User: The target is a bacterial type II toxin-antitoxin system RelE/ParE family toxin.

Target sequence: MYEIKIKPSALKEFKKLSDDIKGQIRSKVEQLREEPRHSGVSKLTGRNDVYRMRAGIYGVLFQVDDDEHIVRILSVRKRNKAYK

Starting binder sequence: EELAERLKNMKSRREKLLQELEKQNQAEDEFYELIKRAGKSSDAARRRLKQLEQRFKKYIDDFWELDDAIDEAEERLRKSKGKKKKKKKKKQ

Predicted starting complex, target first:
Amino acid sequence: MYEIKIKPSALKEFKKLSDDIKGQIRSKVEQLREEPRHSGVSKLTGRNDVYRMRAGIYGVLFQVDDDEHIVRILSVRKRNKAYK
Amino acid sequence: EELAERLKNMKSRREKLLQELEKQNQAEDEFYELIKRAGKSSDAARRRLKQLEQRFKKYIDDFWELDDAIDEAEERLRKSKGKKKKKKKKKQ
Repeated sequence: MYEIKIKPSALKEFKKLSDDIKGQIRSKVEQLREEPRHSGVSKLTGRNDVYRMRAGIYGVLFQVDDDEHIVRILSVRKRNKAYK
Repeated sequence: EELAERLKNMKSRREKLLQELEKQNQAEDEFYELIKRAGKSSDAARRRLKQLEQRFKKYIDDFWELDDAIDEAEERLRKSKGKKKKKKKKKQ
């Protein structure tokens, strides 16, 4: 299993969200503990194992470290420009 | 044709942004380690860390804006390919 770590700036973004949105994001992030590369995850670069996934109208950017078994959350942002 | 080339260029820009993001994240981690080994931080060290964090935020902002634009371009390309397939079927 992977350990979930969150960059301090991403944690600040997460804490500002409503409880409902936090729950949606938390549910998606918990899936990463068992499988950080499941089908709902898009790989953005092979060099640094940076990935993106969606949680409702929010995007979650994260990095996977297989050597340490860590998933590091880099950013959580609303994706409102392309959702219509 | 033109849309597909623009999409390719946008994806290349996204990859470059992610490379810069990594450099900034690594620089932040190295600087945090320096402060930790020193056992305390000065005003200059705090200012430098804030500069690094602001640069990381800028790359993050640019990444998400570009990623939104890529999603839109991919949708437009899918619609264009669908129209080409329908036109081929009518000619047959």

Every structure and binding effect discussed here is a prediction, not a measurement.

With the starting binder as the reference, does Q19D+F56L+D67M reduce affinity for the target?

Advisor: Yes, predicted affinity decreases. In the reference, binder Phe56 rests against target Lys7, binder Asp67 forms salt bridges with target Arg52 and Arg79, and binder Gln19 has no stable contact. The mutant cannot be placed on the target with confidence, so its contacts are unknown and no single mutation can be blamed.

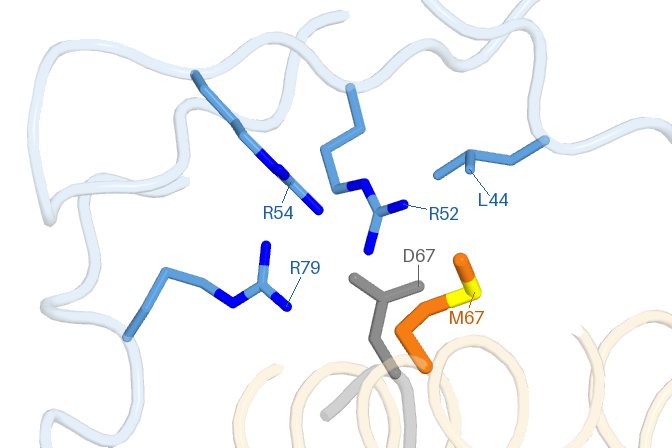
D67M is shown with target Leu44, Arg52, Arg54 and Arg79, with the old side chain gray, the new one orange and the target's residues blue. These views use one predicted model apiece and draw its polar contacts as dashes; the text counts only contacts that most of the models share.

User: Is I60K a gain, a loss or neutral for binding?

Advisor: Neutral, as predicted. Like the isoleucine, binder Lys60 lies against target Ser75. It adds a salt bridge to target Glu13 and hydrogen bonds to Ser9 and the Leu74 backbone. These may only repay the cost of taking a charged group out of water. The reference keeps Ile60.

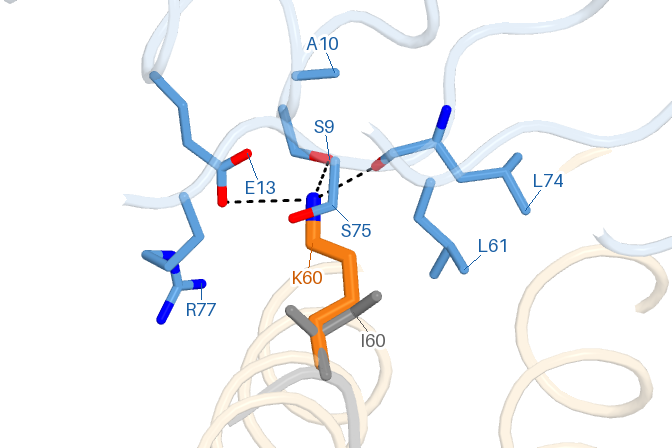
I60K is shown with target Ser9, Glu13, Leu74 and Ser75.

User: Is binding impaired by W64L?

Advisor: Yes, severely, according to the prediction. Binder Trp64 lies against target Arg52, Gly59, Val60, Leu61, Ser75, Arg77 and Arg79, and hydrogen bonds to Ser75. With leucine, no reliable bound arrangement emerges. Leucine has neither the broad ring nor the hydrogen bond donor, which suggests that tryptophan anchors the binder on these target strands.

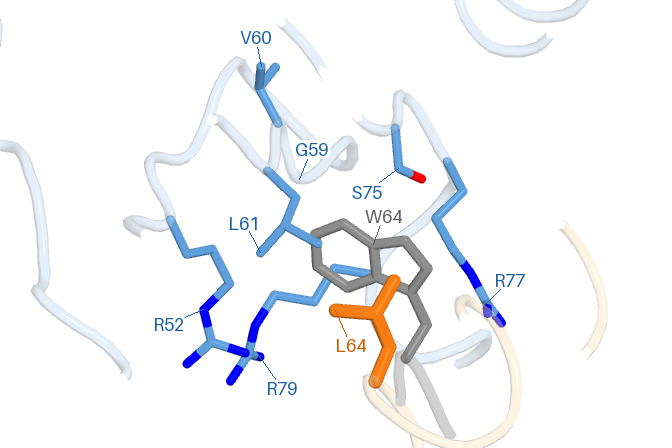
W64L is shown with target Arg52, Leu61, Ser75, Arg77 and Arg79.

User: Does N25M+E28S+F63L+E65L lower affinity?

Advisor: No, predicted affinity seems steady. Binder positions 25 and 28 give up a hydrogen bond and a salt bridge to target Lys7, while Met25 finds target Leu74. Binder Leu63 keeps the phenylalanine's contact with target Leu61 but loses Leu44, and position 65 remains uninvolved. New nonpolar contact may offset the losses. The reference is unchanged.

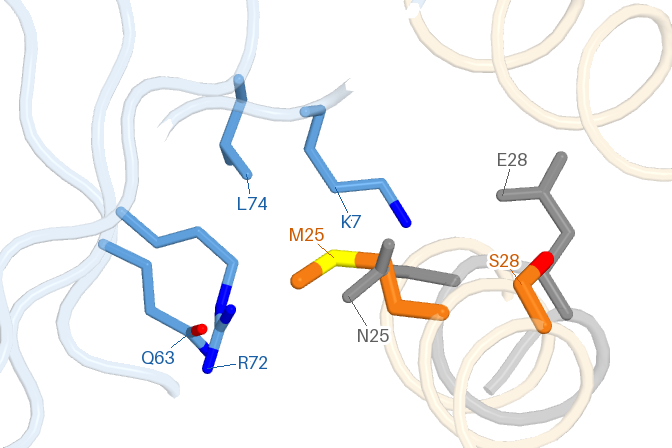
N25M and E28S are shown with target Lys7 and Leu74.

User: How would you label E22Q: gain, loss or neutral?

Advisor: Neutral in the model. Binder Glu22 only grazes target Asn48, and glutamine settles against it more fully. Removing the charge while keeping a polar side chain of similar size seems to matter little, so Glu22 stays.

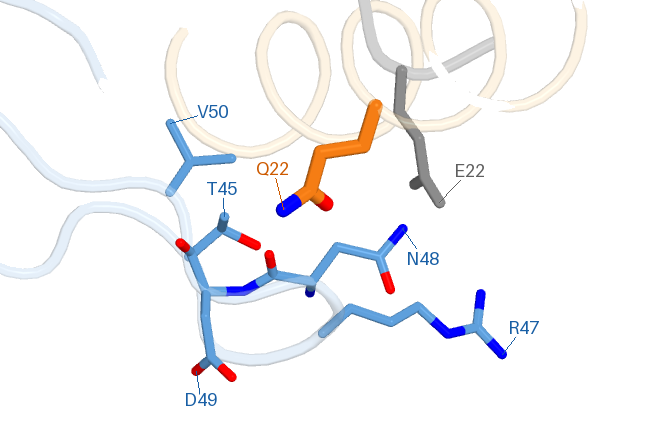
E22Q is shown with target Asn48, Asp49 and Val50.

User: Does binding suffer with Y32R?

Advisor: Not at all; predicted binding is enhanced. Binder Tyr32, in the first helix, has no lasting target contact, whereas arginine reaches target Pro8. Its long, flexible side chain plausibly extends the interface by lying against the proline ring. This mutant becomes the reference.

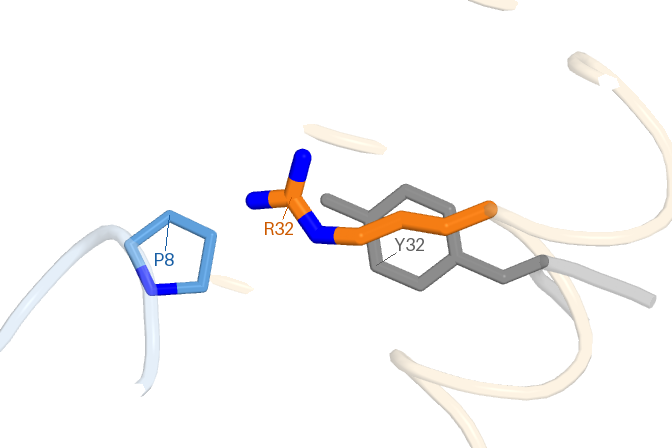
Y32R is shown with target Pro8.

User: Does E22L+E72D+Q92D reduce affinity?

Advisor: No, modelled affinity increases. Binder Glu22 sits near the like charge of target Asp49, while Leu22 nestles against target Asn48, Val50 and Gln63. Binder position 72 loses contact with target Lys81, and position 92 makes none either way. Since glutamine removed the charge at 22 without benefit, nonpolar packing is the likelier explanation, though leucine is not tested alone. All three mutations enter the reference.

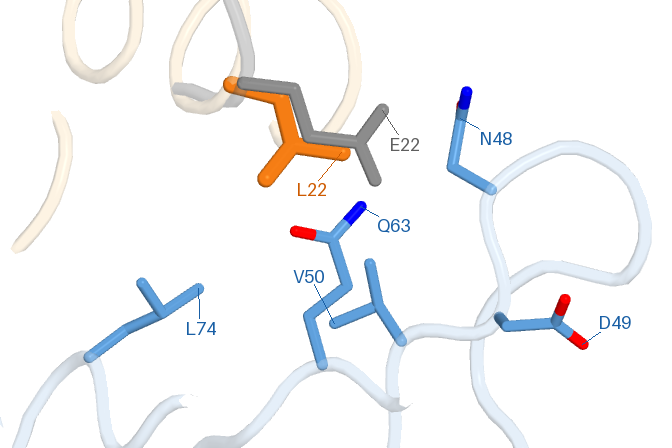
E22L is shown with target Asn48, Asp49, Val50 and Gln63.

User: Is N25V+D67M+K88A a gain, a loss or neutral?

Advisor: The prediction is neutral. Binder Val25 loses the hydrogen bond to target Lys7 but touches both Lys7 and Leu74. Binder Met67 gives up the salt bridges to target Arg52 and Arg79 and lies against Leu44 and Arg52. Binder position 88 stays out of contact. Nonpolar contacts apparently can stand in for polar ones here, but the reference stays as it is.

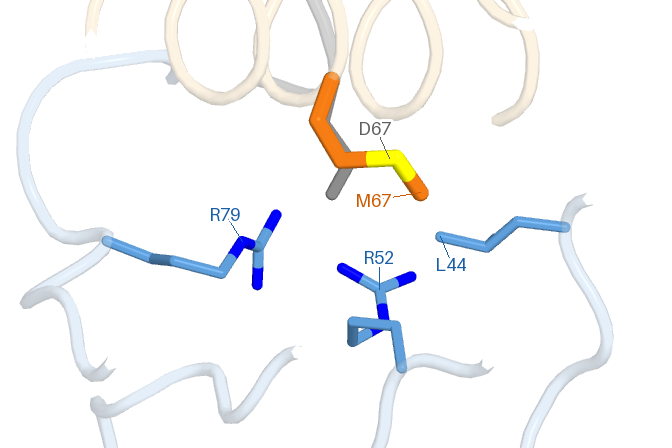
D67M is shown with target Leu44, Arg52 and Arg79.

User: Is binding impaired by R14Q+N25V+E53Q?

Advisor: Yes, it is predicted to weaken. Binder Gln14 escapes the arginine's repulsion from target Arg52 but only brushes Leu44. Binder Val25 touches target Leu74 and leaves Lys7, and position 53 loses a faint contact with target Lys12. Binder Leu18 and Leu22 also lose target Thr45 and Asn48, respectively. The first helix may sit less snugly, though no single mutation is isolated as the cause.

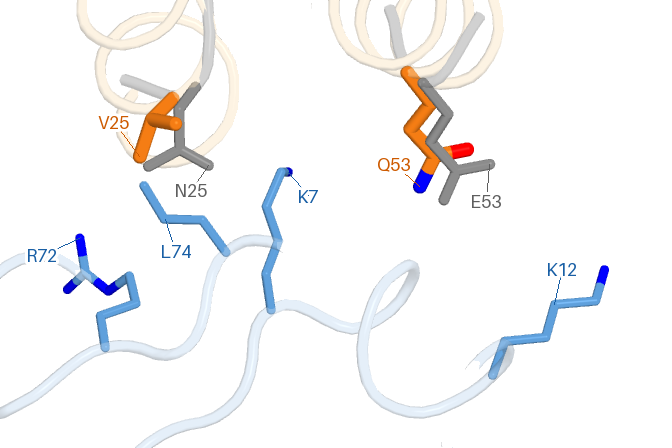
N25V and E53Q are shown with target Lys7, Lys12 and Leu74.

User: Does F56L on its own reduce affinity?

Advisor: Yes, computed affinity decreases. Phenylalanine and leucine at binder position 56 both touch target Lys7, and binder Asp29 even gains a salt bridge to that lysine. The contacts do not explain the loss, although an aromatic ring may cover the lysine better. Phe56 stays.

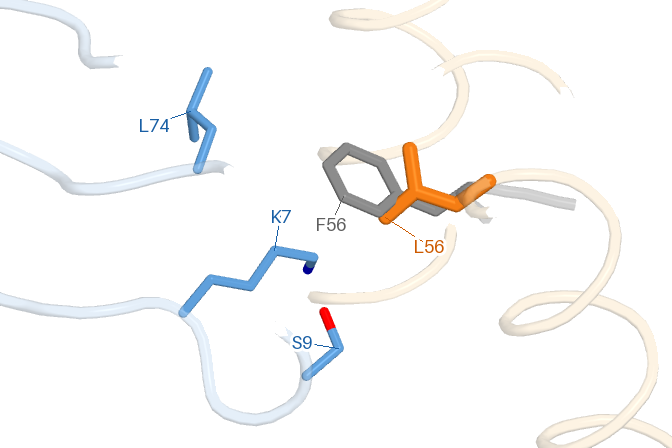
F56L is shown with target Lys7, Ser9 and Leu74.

User: What label fits K50A+E65P+D67F+D68Q?

Advisor: A large predicted loss. Binder Phe67 touches target Leu44, Arg52 and Leu61, but the salt bridges from position 67 are gone. Binder Gln68 keeps contact with target Asn80 and loses the bridge to Arg79. Binder positions 50 and 65 make no stable contact, yet proline at 65 could distort the helix right beside Trp64, which loses target Val60. Distortion and lost charge pairing are both plausible causes.

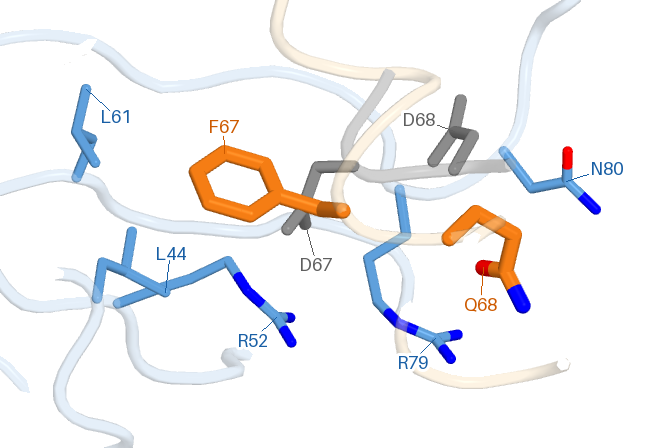
D67F and D68Q are shown with target Leu44, Arg52, Leu61, Arg79 and Asn80.

User: Does L22G+D72T+E75Y impair binding?

Advisor: Yes, in the model it does. Binder Leu22 packs against target Asn48, Val50 and Gln63, whereas glycine scarcely reaches Asn48. Binder Thr72 grazes target Ala82, and position 75 trades a faint contact with target Tyr83 for packing on Lys84. Binder Asp71 also loses its bridge to target Arg52. Glycine is a likely contributor, since it removes packing and tends to destabilize helices.

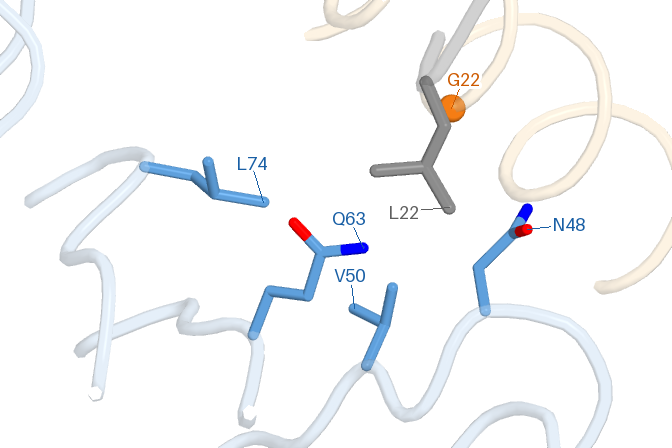
L22G is shown with target Asn48, Val50 and Gln63.

User: Does Q51E lower affinity?

Advisor: No, predicted affinity holds steady. Neither side chain at binder position 51 makes a lasting target contact, so the added charge has no evident partner. Binder Asp68 loses contact with target Asn80, apparently at little cost. The reference keeps Gln51.

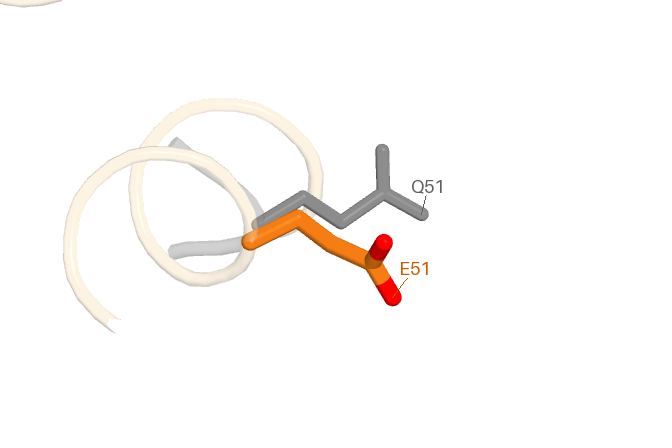
Q51E is shown, with no target residue near enough to draw.

User: Is E1M+E2T+Q19D+D67M a gain, a loss or neutral?

Advisor: A predicted gain. Binder Gln19 only skims target Arg47 and Asn48, while Asp19 forms a salt bridge with Arg47. Binder Met67 trades its position's salt bridges for packing on target Leu44. Binder Arg14 now touches Leu44 too, hydrogen bonds to its backbone and is clear of target Arg52. Binder positions 1 and 2 make no contact.

The new bridge and the packing on Leu44 may both help, but neither is isolated. Q19D and D67M also appeared in the first mutant, which fared worse, so their effect seems to depend on the surrounding sequence. All four mutations join the reference.

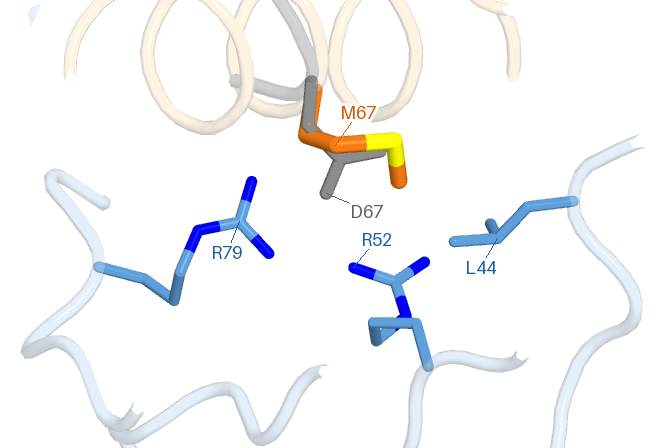
D67M is shown with target Leu44, Arg52 and Arg79.

User: Is binding impaired by F56L+K57M+I60K?

Advisor: No, it is predicted to be preserved. Binder Leu56 leaves target Lys7 and only brushes Ser9, and binder Met57, where lysine had no stable contact, grazes target Arg77. Binder Lys60 keeps target Ser75 and again bonds to Ser9, Glu13 and the Leu74 backbone. These bonds may compensate for losing Phe56, although I60K alone brought no gain. The reference is unchanged.

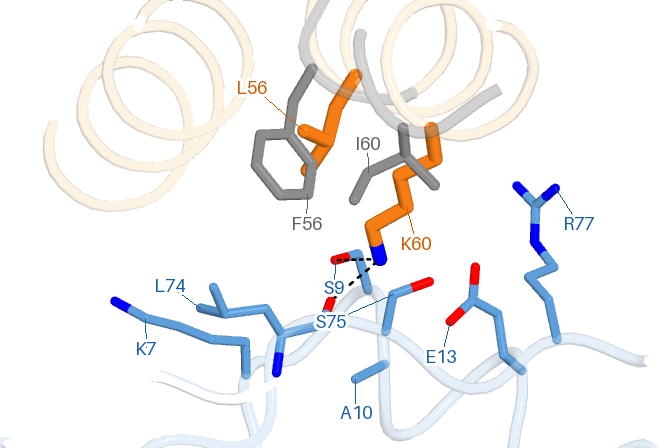
I60K and F56L are shown with target Lys7, Ser9, Glu13, Leu74 and Ser75.

User: Does F63L reduce affinity?

Advisor: No, modelled affinity seems steady. Binder Leu63 retains target Leu61 but loses Leu44, as in the earlier mutant carrying it. A smaller nonpolar side chain appears sufficient here, though with no advantage, so Phe63 remains.

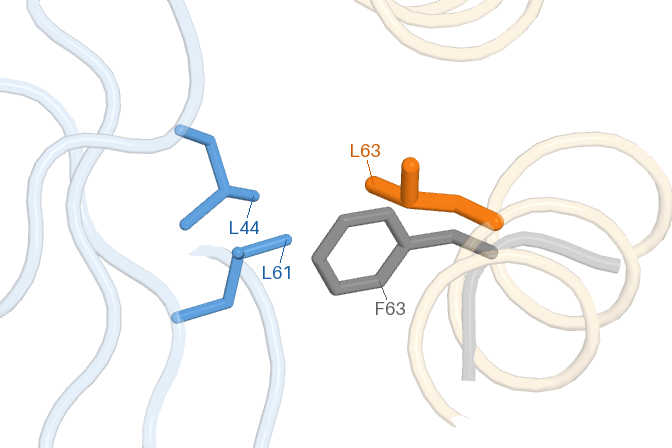
F63L is shown with target Leu44 and Leu61.

User: How would you label L34E+Q51E+F56L?

Advisor: A predicted loss. Binder positions 34 and 51 make no stable contact before or after, and Leu56 still touches target Lys7. Elsewhere, binder Leu18 shifts from target Leu44 to Arg47, and binder Asp71 loses its bridge to target Arg54. F56L was unfavorable alone and Q51E neutral, which points toward Leu56, though L34E may contribute. The reference stands.

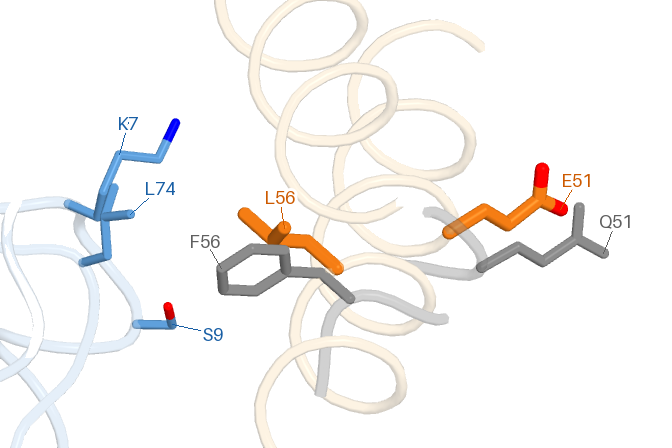
F56L and Q51E are shown with target Lys7, Ser9 and Leu74.

User: Which design is best overall, and what does this target want from a binder?

Advisor: The best carries E1M+E2T+Q19D+E22L+Y32R+D67M+E72D+Q92D. It is predicted to bind far better than the starting design, with a confidently modelled interface.

Final binder sequence: MTLAERLKNMKSRREKLLDELLKQNQAEDEFRELIKRAGKSSDAARRRLKQLEQRFKKYIDDFWELMDAIDDAEERLRKSKGKKKKKKKKKD

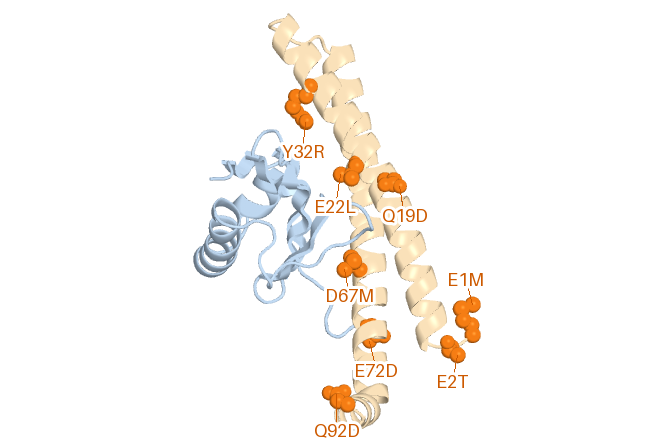
The final complex is shown with the target pale blue, the binder pale orange and the side chains that differ from the start as orange spheres.

The predictions favor tryptophan at binder position 64, lying across the target strands around Leu61 and Ser75. They favor nonpolar side chains nearby: binder Leu18, Phe63 and Met67 on target Leu44, and binder Leu22 on target Val50. Binder Phe56 against target Lys7 and binder Arg32 against target Pro8 are each preferred in single comparisons.

Around this core, the best design meets the target's positive charges with acids. Binder Asp19 pairs with target Arg47, Glu28 and Asp29 with Lys7, Asp61 with Arg77, Asp68 with Arg79, and Asp71 with Arg52, Arg54 and Arg79. Not every such pair seems essential, and there is latitude at binder positions 25, 51, 60 and 63.

The predictions argue against leucine at binder position 64 and, in most settings, at 56. With less certainty, because these came in combinations, they discourage glycine at 22, proline at 65 and removing the acids at 67 and 68 together.